# Mutating an antibody Fv against acyl carrier protein

The target is acyl carrier protein from the Terrabacteria group: MIFEKVSQMIASKFNVAADTLTPETLLKEDLNIDSLESVELIMELEETFSLSVKDQDMATLKTVGDIVNYITSHANKRA

The starting Fv, numbered sequentially along each chain: VH: EVQLQQSGAELVKPGASVKLSCTASGFTFKYFLIHWVKQRPEKGLEWIGRIFPGIGTTKYDPKFQDKATITADTSSNTAYLQLSSLTSEDTAVYYCAGSETFFLLYWGQGTTLTVSS VL: DIQMTQSPASLSASVGETVTITCRASGNIDGSLAWYQQKQGKSPQLLVYNADVLGDGVPSRFSGSGSGTQYSLKINSLQPEDFGSYYCQHFSAYGTTFGGGTKLEIK

Here is the predicted structure of the unmutated complex.
Amino acid sequence: MIFEKVSQMIASKFNVAADTLTPETLLKEDLNIDSLESVELIMELEETFSLSVKDQDMATLKTVGDIVNYITSHANKRA
Amino acid sequence: EVQLQQSGAELVKPGASVKLSCTASGFTFKYFLIHWVKQRPEKGLEWIGRIFPGIGTTKYDPKFQDKATITADTSSNTAYLQLSSLTSEDTAVYYCAGSETFFLLYWGQGTTLTVSS
Amino acid sequence: DIQMTQSPASLSASVGETVTITCRASGNIDGSLAWYQQKQGKSPQLLVYNADVLGDGVPSRFSGSGSGTQYSLKINSLQPEDFGSYYCQHFSAYGTTFGGGTKLEIK
Repeated sequence: MIFEKVSQMIASKFNVAADTLTPETLLKEDLNIDSLESVELIMELEETFSLSVKDQDMATLKTVGDIVNYITSHANKRA
Repeated sequence: EVQLQQSGAELVKPGASVKLSCTASGFTFKYFLIHWVKQRPEKGLEWIGRIFPGIGTTKYDPKFQDKATITADTSSNTAYLQLSSLTSEDTAVYYCAGSETFFLLYWGQGTTLTVSS
Repeated sequence: DIQMTQSPASLSASVGETVTITCRASGNIDGSLAWYQQKQGKSPQLLVYNADVLGDGVPSRFSGSGSGTQYSLKINSLQPEDFGSYYCQHFSAYGTTFGGGTKLEIK
């Protein structure tokens, strides 16, 4: 389950409870993830899901659900 | 395999309320957004709202804010749509649909609601 | 509050033809658009998400395209099973909106 894996990663990295995260959770406004932390999260997502996030796509990843959506369309399903 | 199984057809009188159900299997229910969609005869699709069952947070189209109430029970993997003060305009097929994100990957079979005196 | 204008409302075509259905958003939606097919008497089924990504098991004769406010679904070499209704959907964290639908009929 992509949502579960993403939520657990965010919870571990940013010390929040995974069971409070929803697809609607905003990375910046709800979790206070800043620009540097966003880059670090993106790098971990790239490694975990074997994908490359294009620079122009980074601004579109505002919520947990946006991240799940991006992984769904770009990740190697057998990685 | 992910499946959304909806309750059977309903025939109700104007002014009554009805509660439709959508039971999920084959996935972790609390991690899905569950949407409700209305389709009147020979009409298009209208989004009613959605729920995230893990927390119970909801969003509604303003058109349905005073008509519909969406709830969920994670112990039974079931989402519900309650429609109040029924009129003939509520006669429609109602679908539940969902995924782990905002587009609608899995769809239930639909429940036909007929409001008739 | 994004509104979706889908055109045409109905379309007649023959098997083997290529057709294009369009959706216009009232504001920039950055590719947050899906396409659904609904055959008569059946539930809708996902065809395309994120504007141009085919859903699993969807035939390659379907393709989505577009950006900003203008989006299209193209069906190459129509098959008998492709006749039915088609809907676009703008999806977001804040809500969702369907287009008015396109009924694709056999000529």

All structures and binding effects described here are computed, not measured.

## Heavy R50Y

Q: Heavy R50, in CDR-H2, forms a salt bridge with E24 in a target loop. Can tyrosine take its place?

A: The design ranks far worse than the starting Fv, our reference, and has no reliable pose. Tyrosine can donate a hydrogen bond, but the lost positive charge probably matters more.

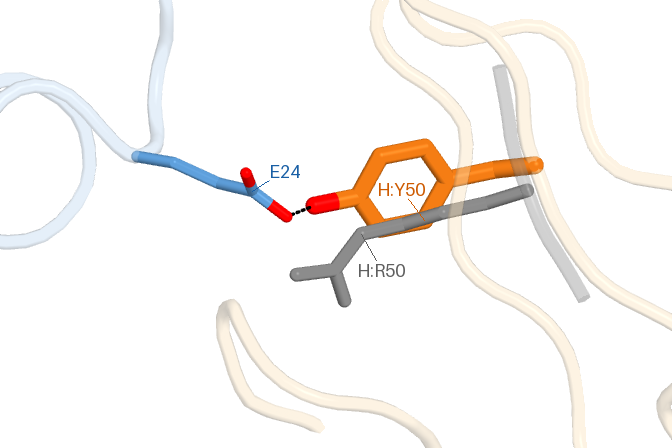
Heavy R50Y beside target E24, with the old side chain gray, the new one orange and target residues blue. These views use one predicted model apiece and draw its polar contacts as dashes; the description keeps to bonds found in a majority of the models.

## Heavy R50G

Q: What if the same arginine gives way to glycine, which has no side chain?

A: This too underperforms badly in silico, with no trustworthy pose. A large and a tiny replacement fare alike, suggesting that what counts is a positive charge reaching target E24.

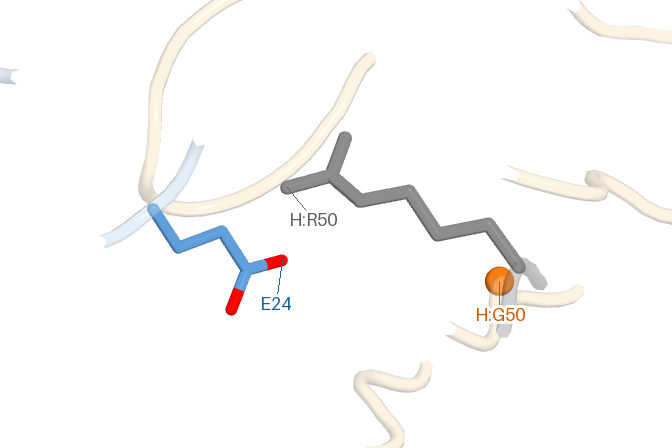
Heavy R50G beside target E24.

## Heavy T101H

Q: Heavy T101, in CDR-H3, hydrogen-bonds to the backbone of target G65 and rests against N69 in the same helix. How does histidine fare?

A: It ranks far worse, and the complex cannot be placed with confidence. A ring may be too bulky this close to the helix backbone.

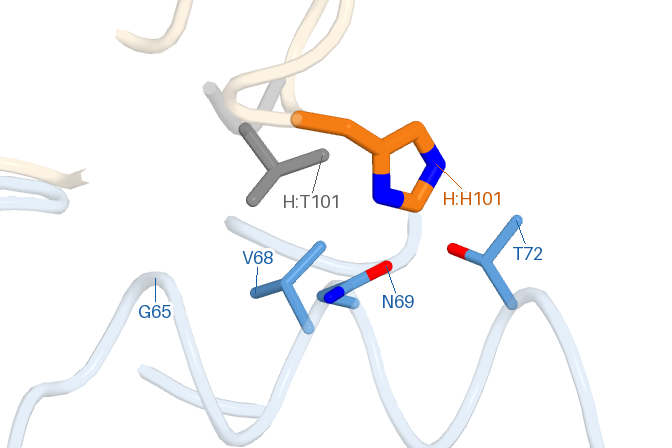
Heavy T101H overlaid on the reference pose, with target G65, V68, N69 and T72.

## Heavy F32L/T101I

Q: Heavy F32, in CDR-H1, lies against target M1, while heavy T101 meets G65 and N69. What happens when both become aliphatic?

A: The pair underperforms in silico and leaves the pose uncertain. Isoleucine branches like threonine but is larger and has no hydroxyl. That may suit the site poorly, though either mutation could be responsible.

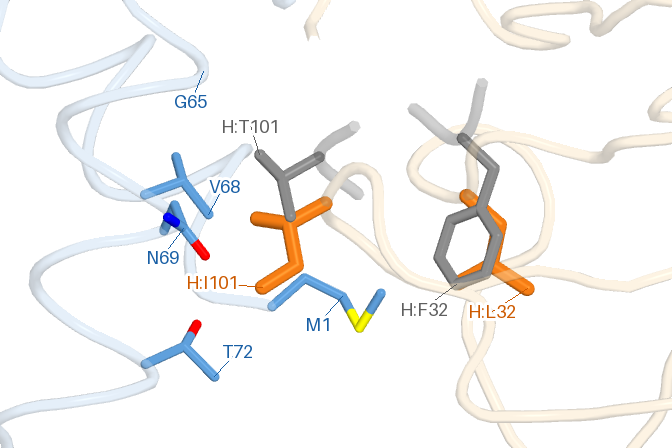
Heavy F32L/T101I with target M1, G65, V68, N69 and T72.

## Light N50K

Q: Light N50, in CDR-L2, hydrogen-bonds to target N69 and S73, a helical turn apart. Does lysine suit this spot?

A: The design ranks far worse, without a dependable pose. Both partners are neutral, so lysine may bring a charge into the interface with nothing to balance it.

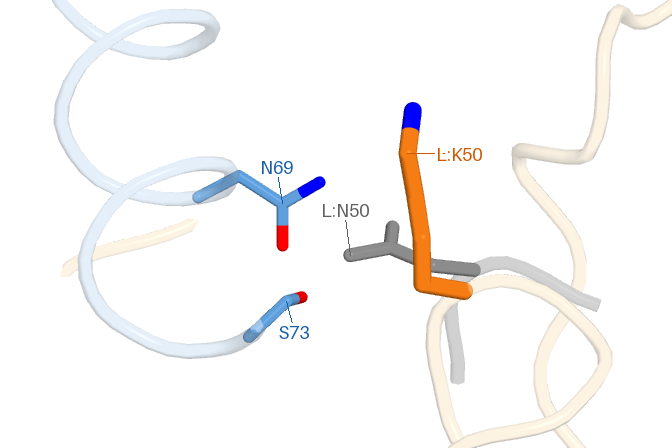
Light N50K with target N69 and S73.

## Heavy Y31A

Q: Heavy Y31, in CDR-H1, covers F3 and E4 of the target's first helix. What does trimming it to alanine do?

A: The result is a much worse rank and no settled pose. A methyl group probably cannot replace the broad surface that the ring lays over these residues.

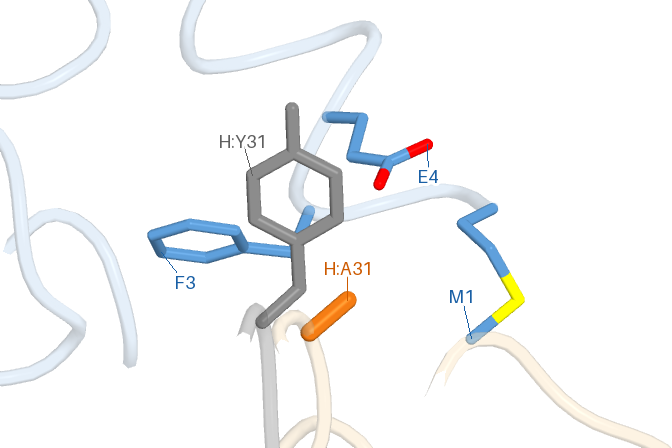
Heavy Y31A with target M1, F3 and E4.

## Heavy I55K

Q: Heavy I55, in CDR-H2, touches target T20 and T22. How does lysine do here?

A: It underperforms the reference in silico, and its placement is unresolved. Target D19 is nearby, but any attraction to it may not repay the cost of holding a flexible, charged chain against two threonines.

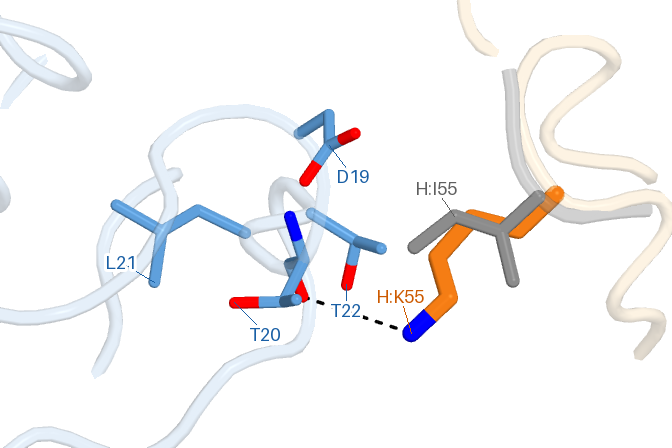
Heavy I55K with target D19, T20, L21 and T22.

## Heavy F32V and light Y49T/N50S/Y94D

Q: Heavy F32 contacts target M1. Light Y49, a framework residue, lies against target T72 and S73 and hydrogen-bonds to the T72 backbone. Light N50 bonds to target N69 and S73, and light Y94, in CDR-L3, grazes target L26. What if all four shrink?

A: The design ranks better and becomes the reference, carrying all four mutations forward. Heavy V32 only brushes M1, light T49 touches S73, light S50 hydrogen-bonds to S73, and light D94 has no lasting target contact. Heavy E100 gains packing against target I2. The contacts mostly dwindle, so they do not explain the gain, and no single mutation can take the credit.

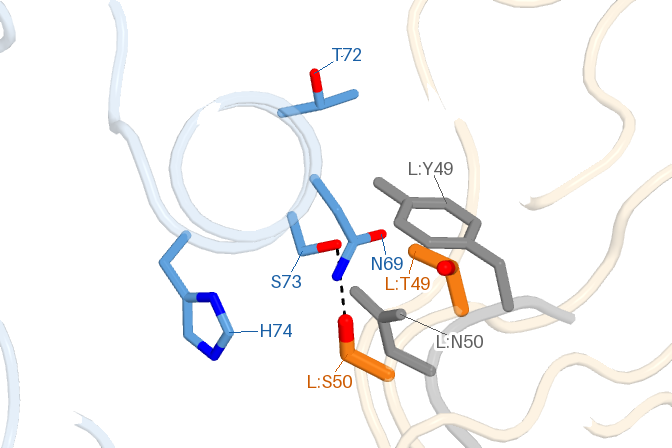
Light Y49T/N50S with target N69, T72, S73 and H74.

## Heavy Y31F/R50H/F52R and light D30Q

Q: Heavy Y31 covers target F3 and E4, and heavy R50 pairs with E24. Heavy F52, in CDR-H2, spans target F3, T22 and P23, while light D30, in CDR-L1, touches target T60. Can an arginine at heavy 52 stand in for the one at 50?

A: This combination ranks far worse and yields no credible pose. Histidine is short and mostly neutral, so it probably loses the salt bridge, while the new arginine faces a largely nonpolar patch. The effects of the four mutations cannot be separated.

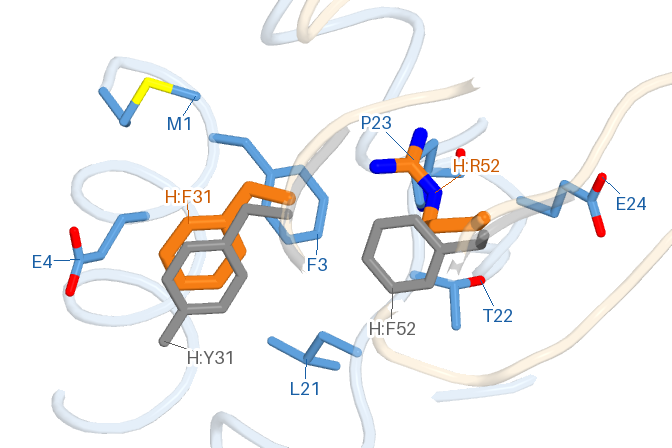
Heavy Y31F/F52R overlaid on the reference pose, with target M1, F3, E4 and L21 through E24.

## Heavy E100H and light D30T/V53Q/F91Y

Q: Heavy E100, in CDR-H3, lies along target M1, I2 and F3, hydrogen-bonding to the backbone of the last two. Light D30 touches target T60, light V53 in CDR-L2 touches S73, and light F91 in CDR-L3 touches N69. What follows from changing all four?

A: The design ranks about level with the reference, which stays in place. Heavy H100 trades the N-terminal contacts for target V68, and heavy I55 loses T20. Light T30 and Y91 only skim their partners. However, light Q53 reaches target H74 as well as S73, and the light L54 backbone bonds to target K77. Gains and losses may cancel.

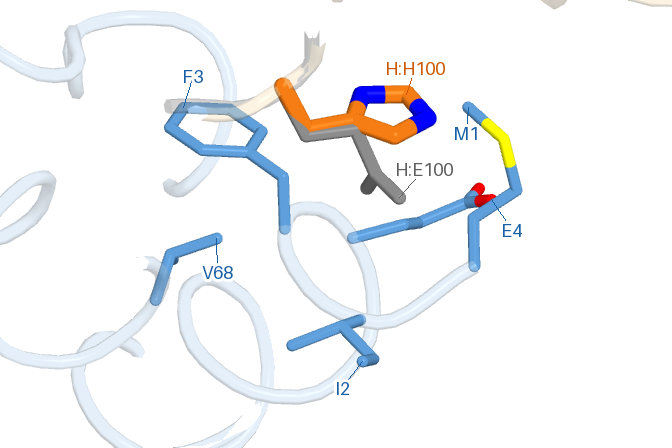
Heavy E100H with target M1, I2, F3, E4 and V68.

## Heavy L33A

Q: Heavy L33, in CDR-H1, has just one partner, target P23. Is alanine enough?

A: Alanine underperforms by a wide margin in silico, and no clear pose emerges. It likely leaves a gap beside the nonpolar proline ring. A residue with few contacts can still matter greatly.

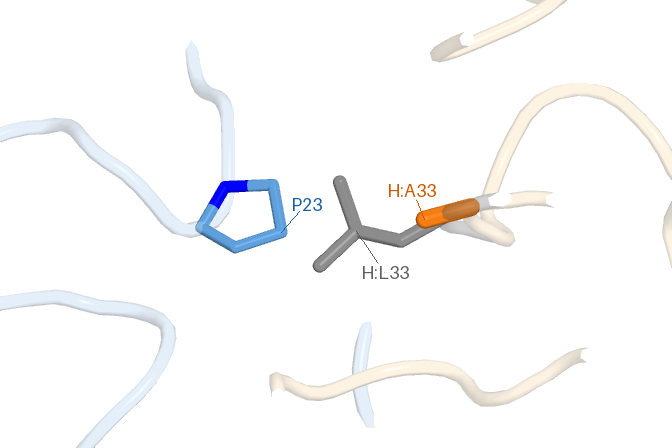
Heavy L33A with target P23.

## Heavy F102Y

Q: Heavy F102, in CDR-H3, sits against target P23 and G65. What does an added hydroxyl bring?

A: The design ranks worse. Yet heavy Y102 keeps both contacts and adds hydrogen bonds to target T63 and the P23 backbone, so the contacts do not account for the drop. Perhaps the new bonds fail to repay the cost of stripping water from the hydroxyl.

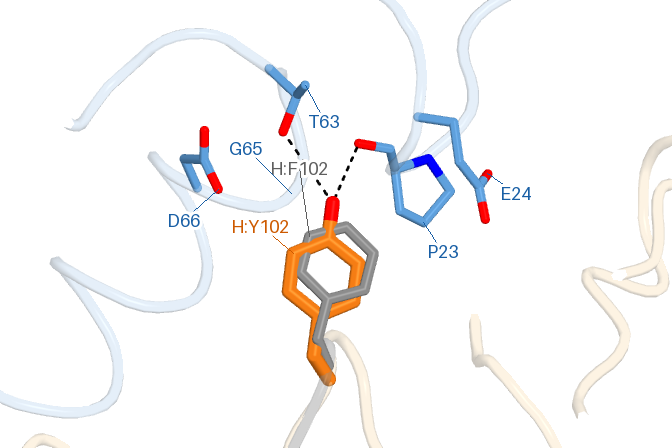
Heavy F102Y with target P23, E24, T63, G65 and D66.

## Light V53F

Q: Light V53 rests on target S73, near the end of the last helix. How does phenylalanine compare?

A: It outperforms the reference in silico and is carried forward. Light F53 still contacts S73, with no new partner to explain the improvement. The larger ring may simply cover more of the helix surface.

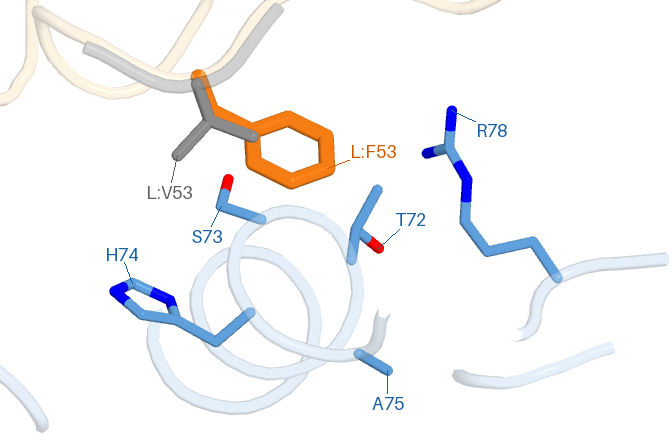
Light V53F with target T72, S73, H74, A75 and R78.

## Heavy Y31M/L33Y

Q: In the reference, heavy Y31 covers target F3 and E4 and hydrogen-bonds to E4, while heavy L33 meets P23. What if the aromatic and aliphatic roles are exchanged?

A: The exchange ranks worse. Heavy M31 keeps the packing but loses the hydrogen bond, heavy Y33 touches both P23 and E24, and light F53 picks up target N76. The lost bond or crowding near E24 could be the cause, but the pair does not tell us which.

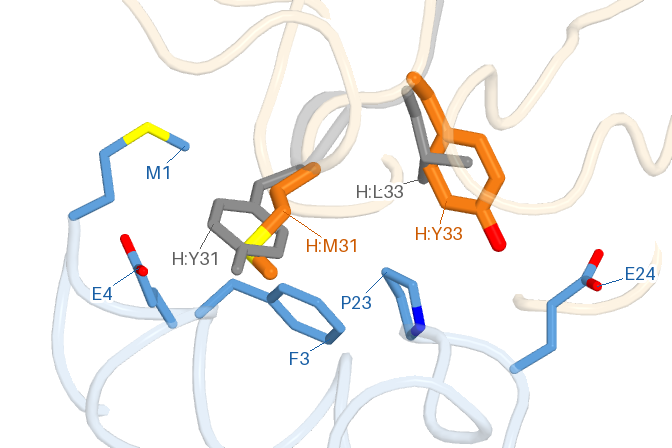
Heavy Y31M/L33Y with target M1, F3, E4, P23 and E24.

## Heavy L33M

Q: Methionine is hydrophobic and close to leucine in size. Can it replace heavy L33 against target P23?

A: It underperforms in silico, although heavy M33 still touches P23 and heavy F103 gains target T72. The contacts give no clear reason. Since alanine also ranks worse, leucine's compact, branched shape may fit the proline especially well.

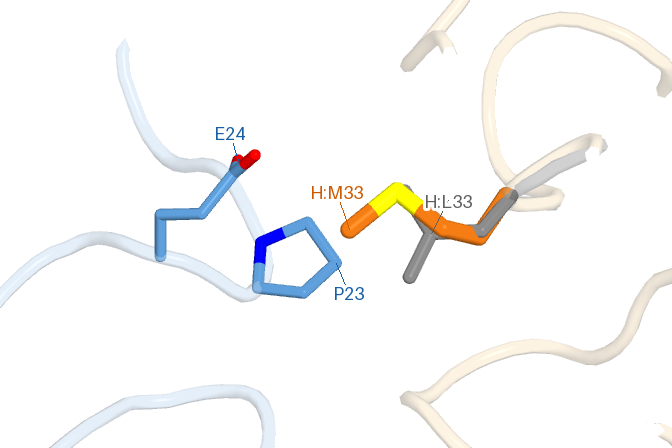
Heavy L33M with target P23 and E24.

## Heavy I55Q and light S50Y

Q: Heavy I55 touches target T20 and T22, and in the reference light S50 hydrogen-bonds to target N69 and S73. How do glutamine and tyrosine do together?

A: Together they rank better, and this design becomes the reference. Heavy Q55 keeps T22 and hydrogen-bonds to the backbone of target D19. Light Y50 exchanges its hydrogen bonds for packing across target N69, Y70, S73 and H74.

CDR-H3 contacts shift too. Heavy F102 gains packing and a backbone hydrogen bond with N69. Heavy T101 gains T72 but loses V68 and its bond to G65, and heavy E100 stops packing against F3. Broader coverage of the helix and the new bond to D19 may both help, but neither mutation is tested alone.

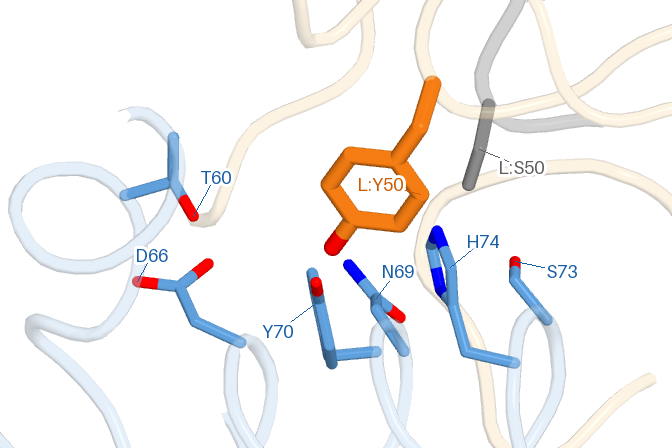
Light S50Y with target T60, D66, N69, Y70, S73 and H74.

## Heavy F52S and light S32D

Q: Heavy F52 spans target F3, T22 and P23, whereas light S32, in CDR-L1, has no regular target partner. What do serine and aspartate do here?

A: The design underperforms heavily in silico, with no convincing pose, so the reference stands. Removing the ring probably uncovers the nonpolar patch, though the new negative charge may also contribute.

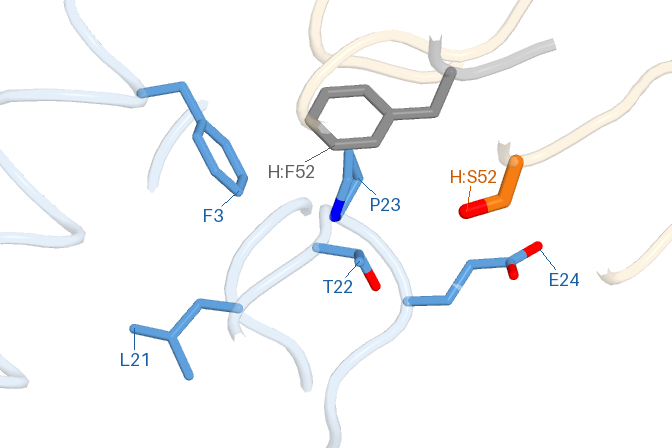
Heavy F52S with target F3, L21, T22, P23 and E24.

## What this target wants from a binder

The best design carries heavy F32V/I55Q and light Y49T/N50Y/V53F/Y94D. It ranks far better than the start, and its interface is predicted with confidence.

Its sequence is: VH: EVQLQQSGAELVKPGASVKLSCTASGFTFKYVLIHWVKQRPEKGLEWIGRIFPGQGTTKYDPKFQDKATITADTSSNTAYLQLSSLTSEDTAVYYCAGSETFFLLYWGQGTTLTVSS VL: DIQMTQSPASLSASVGETVTITCRASGNIDGSLAWYQQKQGKSPQLLVTYADFLGDGVPSRFSGSGSGTQYSLKINSLQPEDFGSYYCQHFSADGTTFGGGTKLEIK

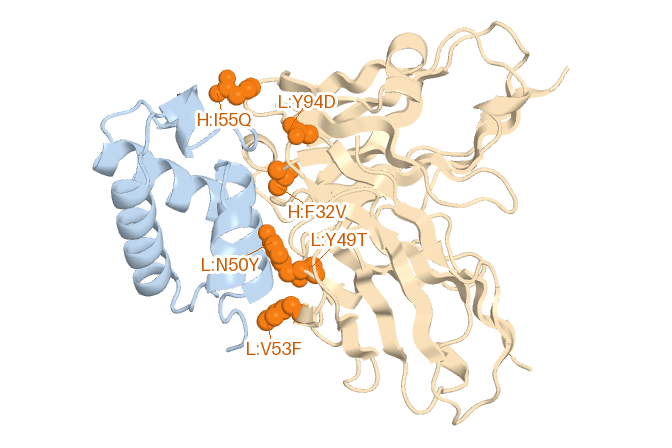
The whole final complex, with the target pale blue, the binder pale orange and side chains that differ from the start as orange spheres.

Around the target's P23 and E24, the predictions favor arginine at heavy 50 for the salt bridge, leucine at heavy 33 against the proline, and phenylalanine at heavy 102. They also appear to favor phenylalanine at heavy 52, though it is only changed in combination. At the target's first helix, they favor tyrosine at heavy 31, covering F3 and bonding to E4. Heavy E100 binds the backbone there in the model, but one combination replaces it with no net loss.

Along the target's last helix, the predictions favor a small threonine at heavy 101 and aromatic rings at light 50 and 53. The evidence for light F53 is direct, while light Y50 shares its gain with heavy Q55, a neutral amide reaching the target's D19 backbone.

The predictions discourage removing the charge at heavy 50, trimming heavy 31 or 33, enlarging heavy 101, placing lysine at light 50 or heavy 55, and adding a hydroxyl at heavy 102. On this surface, extra hydrogen bonds do not guarantee a better rank, and well-fitted packing seems to count at least as much.